The binder covers a surface made mostly of β-strands, lined with tyrosine, valine and arginine side chains, on an archaeal AP2-like integrase N-terminal domain-containing protein.

Target sequence, possibly a single domain of that protein: MQVGCGVYVHEVRGRPYLYFWHYETKGGRRVQVNEYVGPSAAPRSRAEAIRRCEAYCARMSQELDRFRAASLEGLRRALPT

Starting design, an 82-residue minibinder: MKSFTLDANKVDSDTGEKTEVEITGTFDSDGRTIISKSGKEFEVYLAGRTLLLIDEDDNDFVVMLDEDLSFDEAIEIILKNQ

Predicted starting complex, target first:
Amino acid sequence: MQVGCGVYVHEVRGRPYLYFWHYETKGGRRVQVNEYVGPSAAPRSRAEAIRRCEAYCARMSQELDRFRAASLEGLRRALPT
Amino acid sequence: MKSFTLDANKVDSDTGEKTEVEITGTFDSDGRTIISKSGKEFEVYLAGRTLLLIDEDDNDFVVMLDEDLSFDEAIEIILKNQ
Repeated sequence: MQVGCGVYVHEVRGRPYLYFWHYETKGGRRVQVNEYVGPSAAPRSRAEAIRRCEAYCARMSQELDRFRAASLEGLRRALPT
Repeated sequence: MKSFTLDANKVDSDTGEKTEVEITGTFDSDGRTIISKSGKEFEVYLAGRTLLLIDEDDNDFVVMLDEDLSFDEAIEIILKNQ
């Protein structure tokens, strides 16, 4: 599982915009997704990028929790009582 | 050219606040410009799951897509949803 996200600025018609990037798994492959957030100087753009980062990390944490639970269940089943 | 209606959000360049707006118009011959019923022009850019529209006065408008699409696919969806 590859986890990662971040922000960068990209200019459109000479105007700077904030983008949020993150890794997703599609068909068993890692892909990088890049998403428009808003004008780079706008306070709402920063707030939105933070919100997206928090949501991404929460989702990745849930995937890790599911992996841990499945692994522990498998170990408990295989180990003598 | 086929007329369509878009539910977009105008984005305040200073605050980033979004206001819902409706844009009715047609694509130009190459699909890079929307010409509204009033004759206002919007240049179209694709940025991930977002179409960014910039009018002749440099106002920003965004249309959110449900999935990652190519530019041509995004245009098809806009035209199909009419």

At the outset, binder Tyr45, Ala47, Thr50, Leu52 and Val62 lie over a patch formed by target Val12, Tyr17, Tyr19 and Tyr36. Alongside, binder Glu43, Asp58 and Asp60 form salt bridges with target Arg13 or Arg15. Each mutant is made from and compared with the current lead, the best design so far. All structures and outcomes come from a structure prediction model, and none has been tested experimentally.

Changing binder valine 11 to leucine has a negative predicted effect. Val11 rests against target Pro39, whereas the mutant cannot be placed reliably on the target. The longer side chain may fit poorly beside the proline, but there are no new contacts to judge by. The starting design remains the lead.

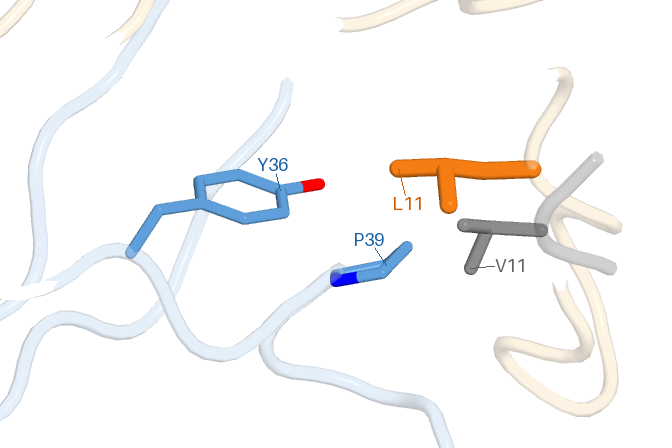
Binder valine 11 to leucine near target Tyr36 and Pro39, with the old side chain in gray, the new one in orange and target residues in blue. Each close-up shows one of several predicted models, with close polar atoms joined by dashes; the discussion ignores those that don't recur across predictions.

A mutant combining binder aspartate 14 to glutamate, arginine 49 to glutamine and leucine 52 to tyrosine is predicted to bind about as well as the lead, and is not kept. Tyr52 retains the leucine's contacts with target Val12, Tyr17 and Tyr36 and adds a hydrogen bond to target Tyr19. Gln49 removes a positive charge near target Lys26, while position 14 stays peripheral. Binder Met64 gains packing, but binder Glu43 and Ala47 lose some, and binder Asp68 loses its salt bridge to target Lys26. Gains and losses may cancel.

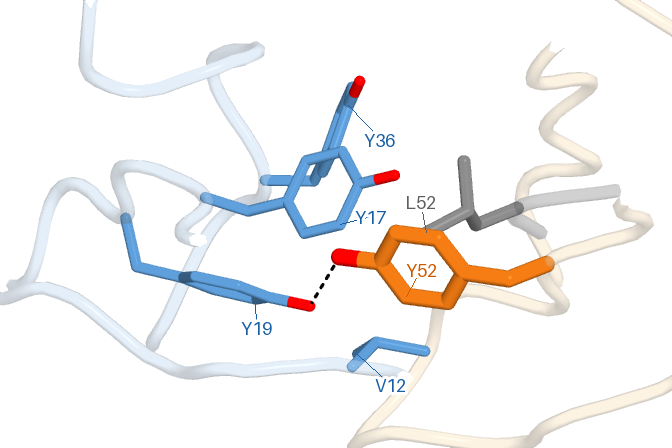
Binder leucine 52 to tyrosine, with target Val12, Tyr17, Tyr19 and Tyr36.

With binder leucine 52 to isoleucine, the design is predicted to bind far more tightly and becomes the current lead. Both isomers touch target Val12, Tyr17 and Tyr36, so the differences lie around them. The backbone of binder Ala47 gains a hydrogen bond to target Tyr19, and binder Arg49 and Ile54 now reach target Val33 and Arg15, respectively, although binder Asp68 loses its salt bridge. Isoleucine branches close to the backbone and suits β-strands, which may help the neighboring residues settle onto the target.

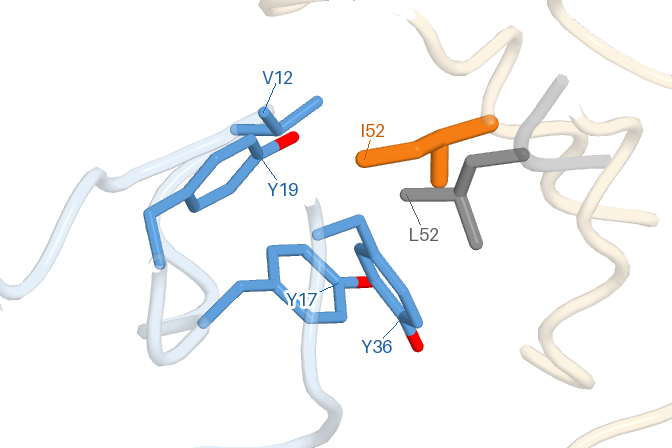
Binder leucine 52 to isoleucine, with target Val12, Tyr17, Tyr19 and Tyr36.

Binder valine 11 to tryptophan, threonine 50 to tryptophan and isoleucine 52 to valine together have a strongly negative predicted effect. The original residues cover target Pro39, Tyr36, Val12 and Tyr17, but the mutant has no dependable binding arrangement. The large indole rings may crowd the interface while valine underfills it, though the substitutions cannot be separated.

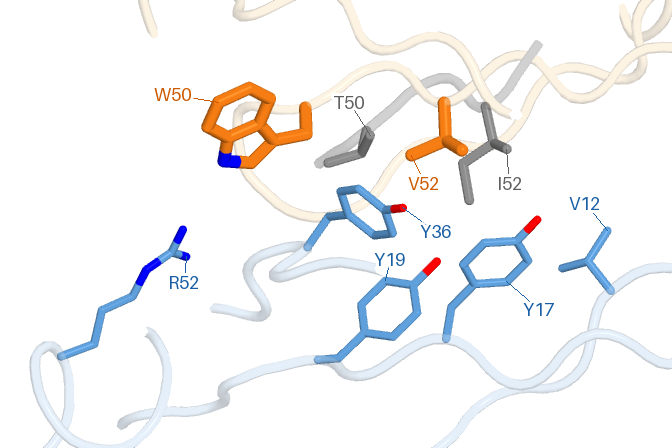
Binder isoleucine 52 to valine and threonine 50 to tryptophan, with target Val12, Tyr17, Tyr19, Tyr36 and Arg52.

The mutant carrying threonine 15 to tryptophan is expected to be a weaker binder. This binder loop residue keeps its backbone hydrogen bond with target Arg44, and the new ring lies against target Pro43. The contacts do not explain the decline, and they show that added packing need not mean improvement.

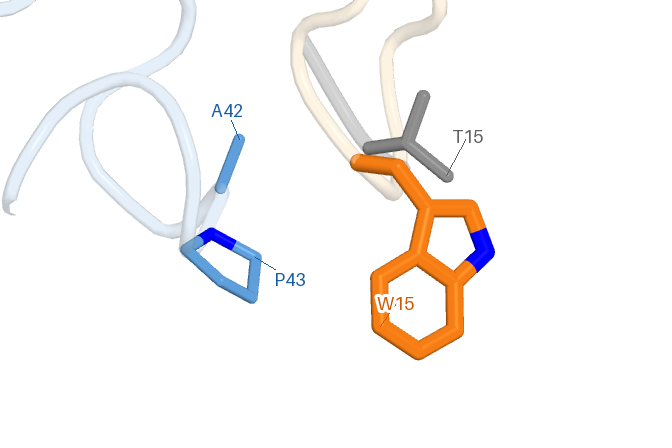
Binder threonine 15 to tryptophan, with target Ala42 and Pro43.

For binder threonine 50 to serine, the predicted effect is positive, and Ser50 joins Ile52 in the current lead. Threonine sits against target Tyr36, whereas serine only grazes target Tyr19 and Tyr36. Elsewhere, binder Lys18 gains a hydrogen bond to the backbone of target Val37. Removing a methyl group while keeping the hydroxyl may ease a tight fit beside the tyrosines.

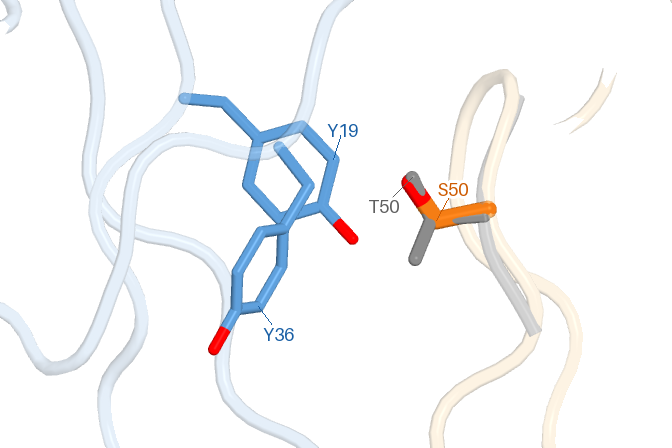
Binder threonine 50 to serine, with target Tyr19 and Tyr36.

Binder aspartate 60 to asparagine gives a design predicted to bind much more weakly. Asp60 forms a salt bridge with target Arg15 and both touches and hydrogen-bonds to target Tyr17. With asparagine, the binder's placement becomes uncertain. Since the two side chains are nearly the same size, loss of the negative charge is the likely cause.

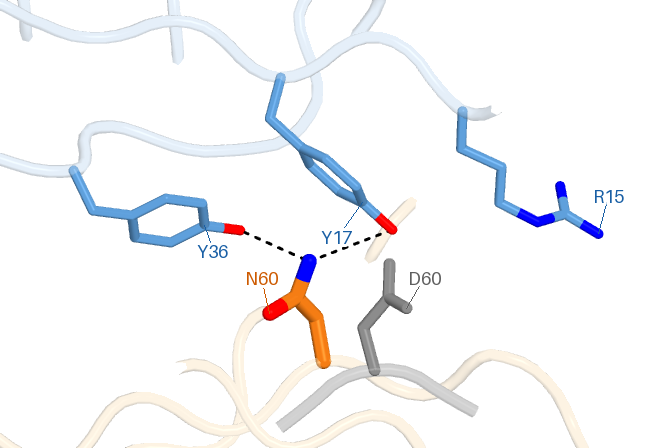
Binder aspartate 60 to asparagine, with target Arg15, Tyr17 and Tyr36.

Changing binder arginine 49 to asparagine leaves predicted binding essentially unchanged. The loop keeps its backbone hydrogen bond with target Asn34 and trades contact with target Val33 for contact with Glu35 and a hydrogen bond to the Tyr36 backbone. Binder Ala47 reaches target His10 and binder Asp68 hydrogen-bonds to target Asn34, while binder Asp60 loses packing against target Tyr17. The new hydrogen bonds may merely replace those made with water. The lead keeps Arg49.

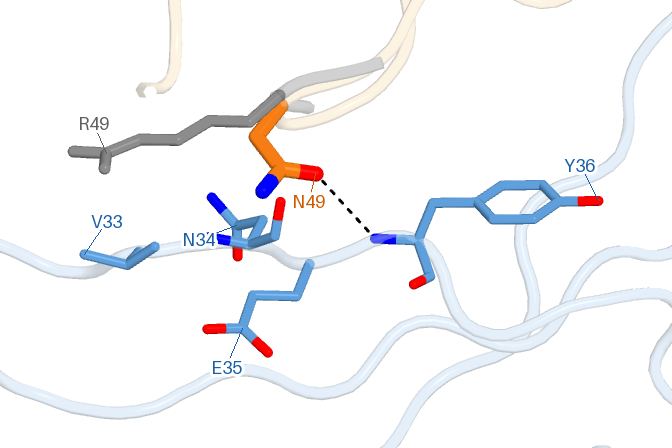
Binder arginine 49 to asparagine, with target Val33, Asn34, Glu35 and Tyr36.

The predicted effect of binder serine 13 to glutamate is neutral. Serine only brushes target Pro39 and Ala42, whereas glutamate forms a salt bridge with target Arg15, which loses its contact with binder Ile54. That arginine already pairs with binder Asp60, so another acid may add little.

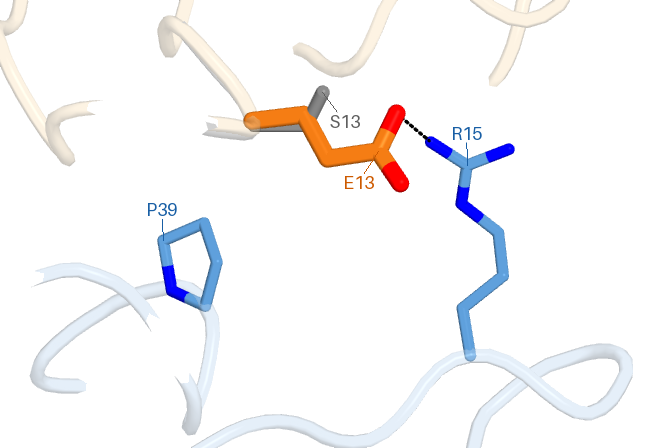
Binder serine 13 to glutamate, with target Arg15 and Pro39.

A design with aspartate 14 to tyrosine, glutamate 43 to arginine and aspartate 60 to asparagine is expected to be a far weaker binder. No trustworthy complex emerges. Binder Asp14 is peripheral, but binder Glu43 and Asp60 pair with target Arg13 and Arg15, and their charges are now reversed and removed, respectively. Asn60 is very damaging alone, so the part played by the other substitutions is unknown.

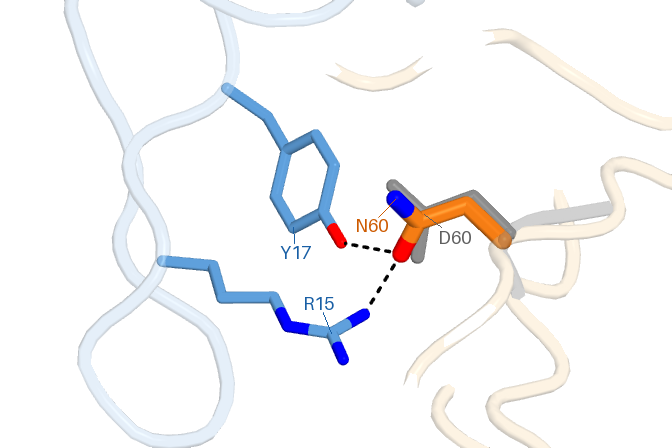
Binder aspartate 60 to asparagine, with target Arg15 and Tyr17.

Binder glutamate 20 to proline makes no appreciable difference to predicted binding and is not adopted. Neither residue holds a consistent contact with the target. Proline often disrupts strands, so tolerance at this strand position should not be read as evidence of a stable fold.

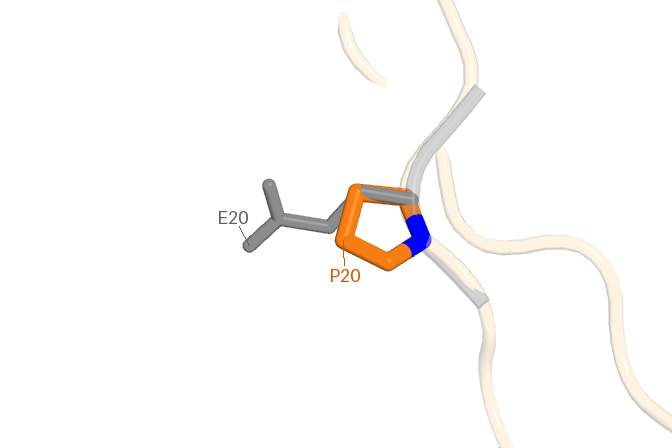
Binder glutamate 20 to proline, with no target residue near enough to be drawn.

For binder aspartate 60 to alanine, the predicted effect is strongly negative. A methyl group can supply neither the salt bridge to target Arg15 nor the hydrogen bond to target Tyr17, and the binder no longer docks convincingly. Together with the asparagine mutant, this points to a need for the carboxylate.

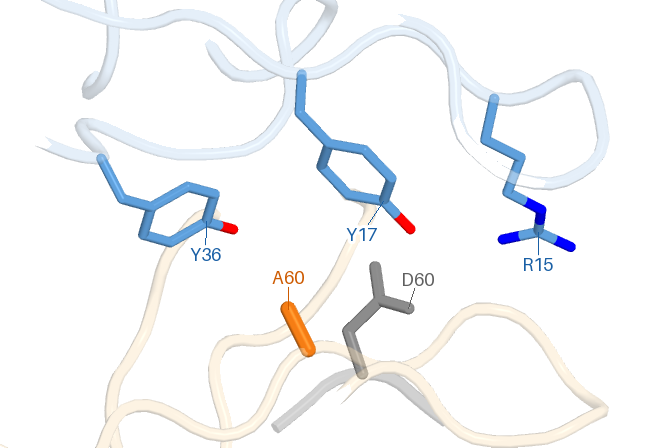
Binder aspartate 60 to alanine, with target Arg15, Tyr17 and Tyr36.

Combining binder arginine 49 to asparagine, methionine 64 to isoleucine and leucine 65 to phenylalanine yields a mutant predicted to bind more tightly, and all three substitutions enter the current lead. Position 49 leaves target Val33, lies along target Asn34 and Glu35, and adds a hydrogen bond to the target Tyr36 backbone. Ile64 touches that tyrosine as methionine does, and position 65 has no lasting target contact before or after. Binder Glu67 gains a salt bridge with target Lys26, binder Ala47 meets target His10, and binder Asp60 shifts its packing from target Tyr17 to Arg15. Asn49 alone is neutral, so the gain presumably depends on one or both of the other substitutions, perhaps in concert with it.

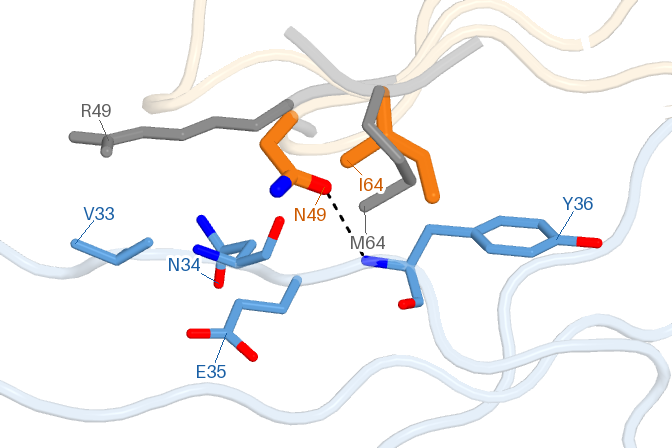
Binder arginine 49 to asparagine and methionine 64 to isoleucine, with target Val33, Asn34, Glu35 and Tyr36.

With binder asparagine 49 to leucine, the design is predicted to bind more weakly. Leucine keeps the backbone hydrogen bond with target Asn34 but lies against target Val33, giving up the packing along Asn34 and Glu35 and the bond to the Tyr36 backbone. Binder Ser50 loses the hydrogen bond to target Tyr19 and the contact with Tyr36 that it has in the current lead, and binder Ala47 parts from target His10. Despite some new packing elsewhere, leucine appears to seat this loop less well.

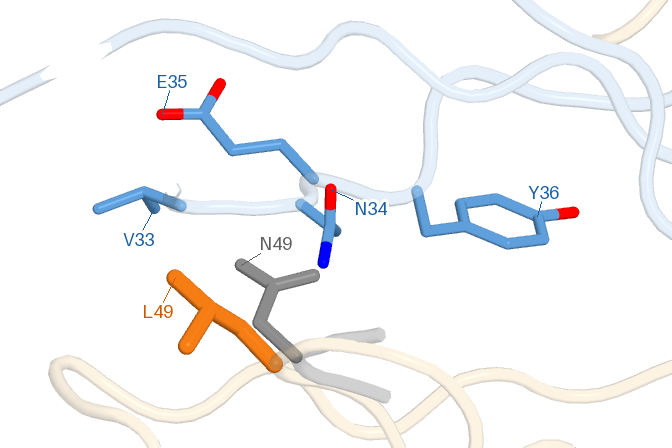
Binder asparagine 49 to leucine, with target Val33, Asn34, Glu35 and Tyr36.

Predicted binding stays about level when binder glutamate 41 is changed to lysine. Neither side chain engages the target consistently, although binder Asp60 regains packing against target Tyr17. The charge reversal is probably tolerated because it lies outside the interface. The lead is unchanged.

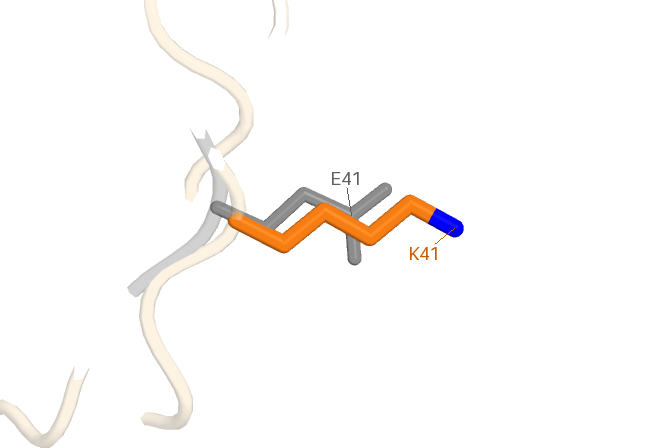
Binder glutamate 41 to lysine, with no target residue near enough to be drawn.

The mutant with asparagine 49 to arginine, serine 50 to tryptophan and glutamate 67 to glutamine is expected to be a much weaker binder. It replaces the binder side chains that hydrogen-bond to target Tyr36 and Tyr19 and pair with target Lys26, and its position on the target is unresolved. Both mutants containing Trp50 fare very poorly, consistent with limited room there, but neither isolates that substitution.

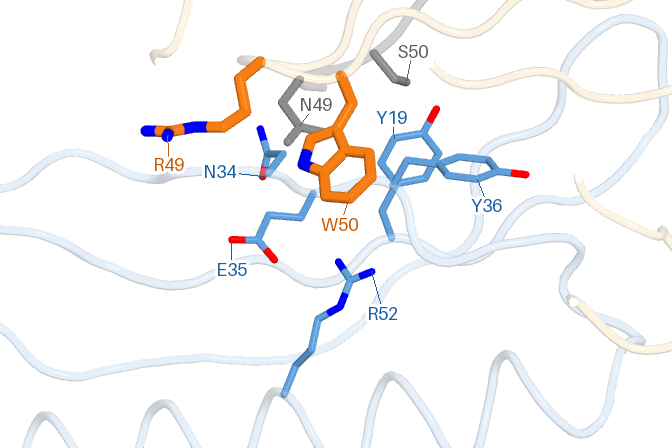
Binder serine 50 to tryptophan and asparagine 49 to arginine, with target Tyr19, Asn34, Glu35, Tyr36 and Arg52.

Made together, binder serine 13 to valine, glutamate 43 to aspartate and valine 62 to glutamate have a negative predicted effect. Val13 makes fuller contact with target Pro39, Asp43 preserves the salt bridge to target Arg13, and Glu62 still touches target Tyr36 while adding a hydrogen bond to it. Binder Asp58 gains packing against target Arg15, and binder Asn49 loses packing against target Asn34. The contacts give no clear cause, though partly burying a charge at position 62 could be costly.

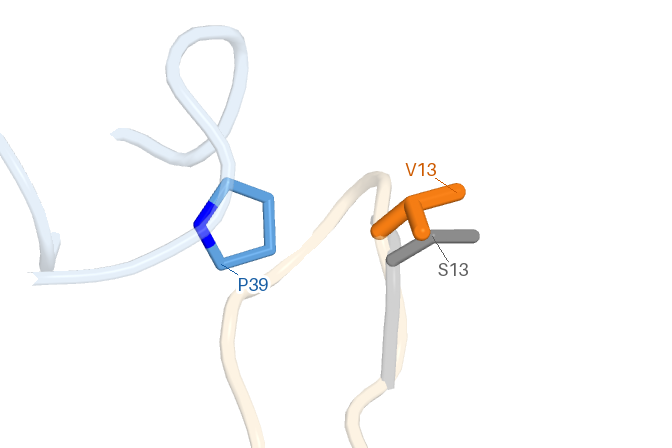
Binder serine 13 to valine, with target Pro39.

Binder threonine 15 to glutamate has a neutral predicted effect and is not retained. In this background, both side chains only skim target Ala42 and Arg44, and the added acid forms no salt bridge with the arginine. Binder Asn49 loses its packing against target Asn34 without evident cost.

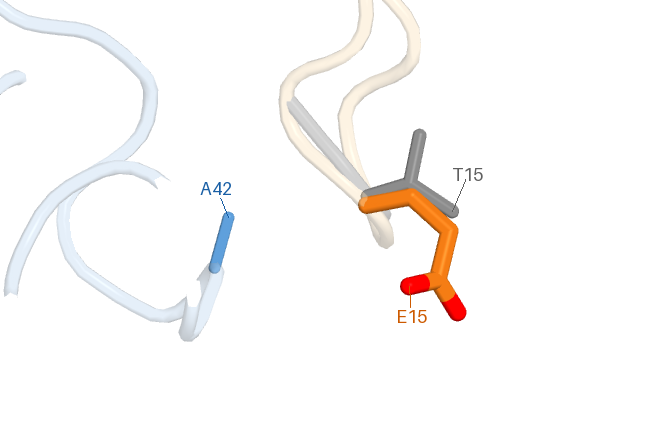
Binder threonine 15 to glutamate, with target Ala42.

The best design overall carries arginine 49 to asparagine, threonine 50 to serine, leucine 52 to isoleucine, methionine 64 to isoleucine and leucine 65 to phenylalanine. It is predicted to bind far more tightly than the starting design, and its interface is modelled with confidence.

Its sequence is: MKSFTLDANKVDSDTGEKTEVEITGTFDSDGRTIISKSGKEFEVYLAGNSLILIDEDDNDFVVIFDEDLSFDEAIEIILKNQ

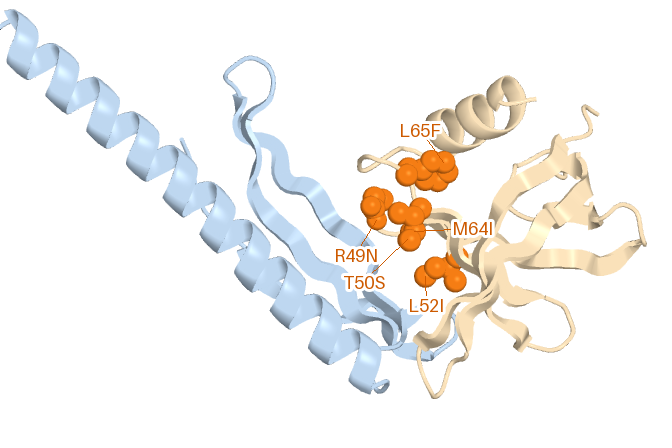
The whole final complex, with the target in pale blue, the binder in pale orange and side chains that differ from the start as orange spheres.

The predictions favor a binder that lays compact side chains over target Val12, Tyr17, Tyr19 and Tyr36. Isoleucine at binder position 52 gives the clearest single gain, and serine is preferred at position 50. Binder Tyr45, Ala47, Val62 and Ile64 complete this cover, while binder Val11 rests on target Pro39. In the binder loop beside target Asn34 to Tyr36, asparagine at position 49 is favored over leucine, although alone it does no better than arginine.

The predictions also favor acids facing the target's basic residues, above all binder Asp60 opposite target Arg15 and Tyr17. Binder Glu43 and Asp58 pair with target Arg13, and binder Glu17 and Glu67 with target Arg44 and Lys26, though their individual worth is untested. The changes to avoid in the binder are loss of the charge at position 60, leucine at 11 or 49 and tryptophan at 15, and, less certainly, bulk at 50 or a charge at 62. Extra contacts at the rim bring no predicted benefit by themselves, and the better designs combine a close fit over the tyrosines with intact salt bridges to the neighboring arginines.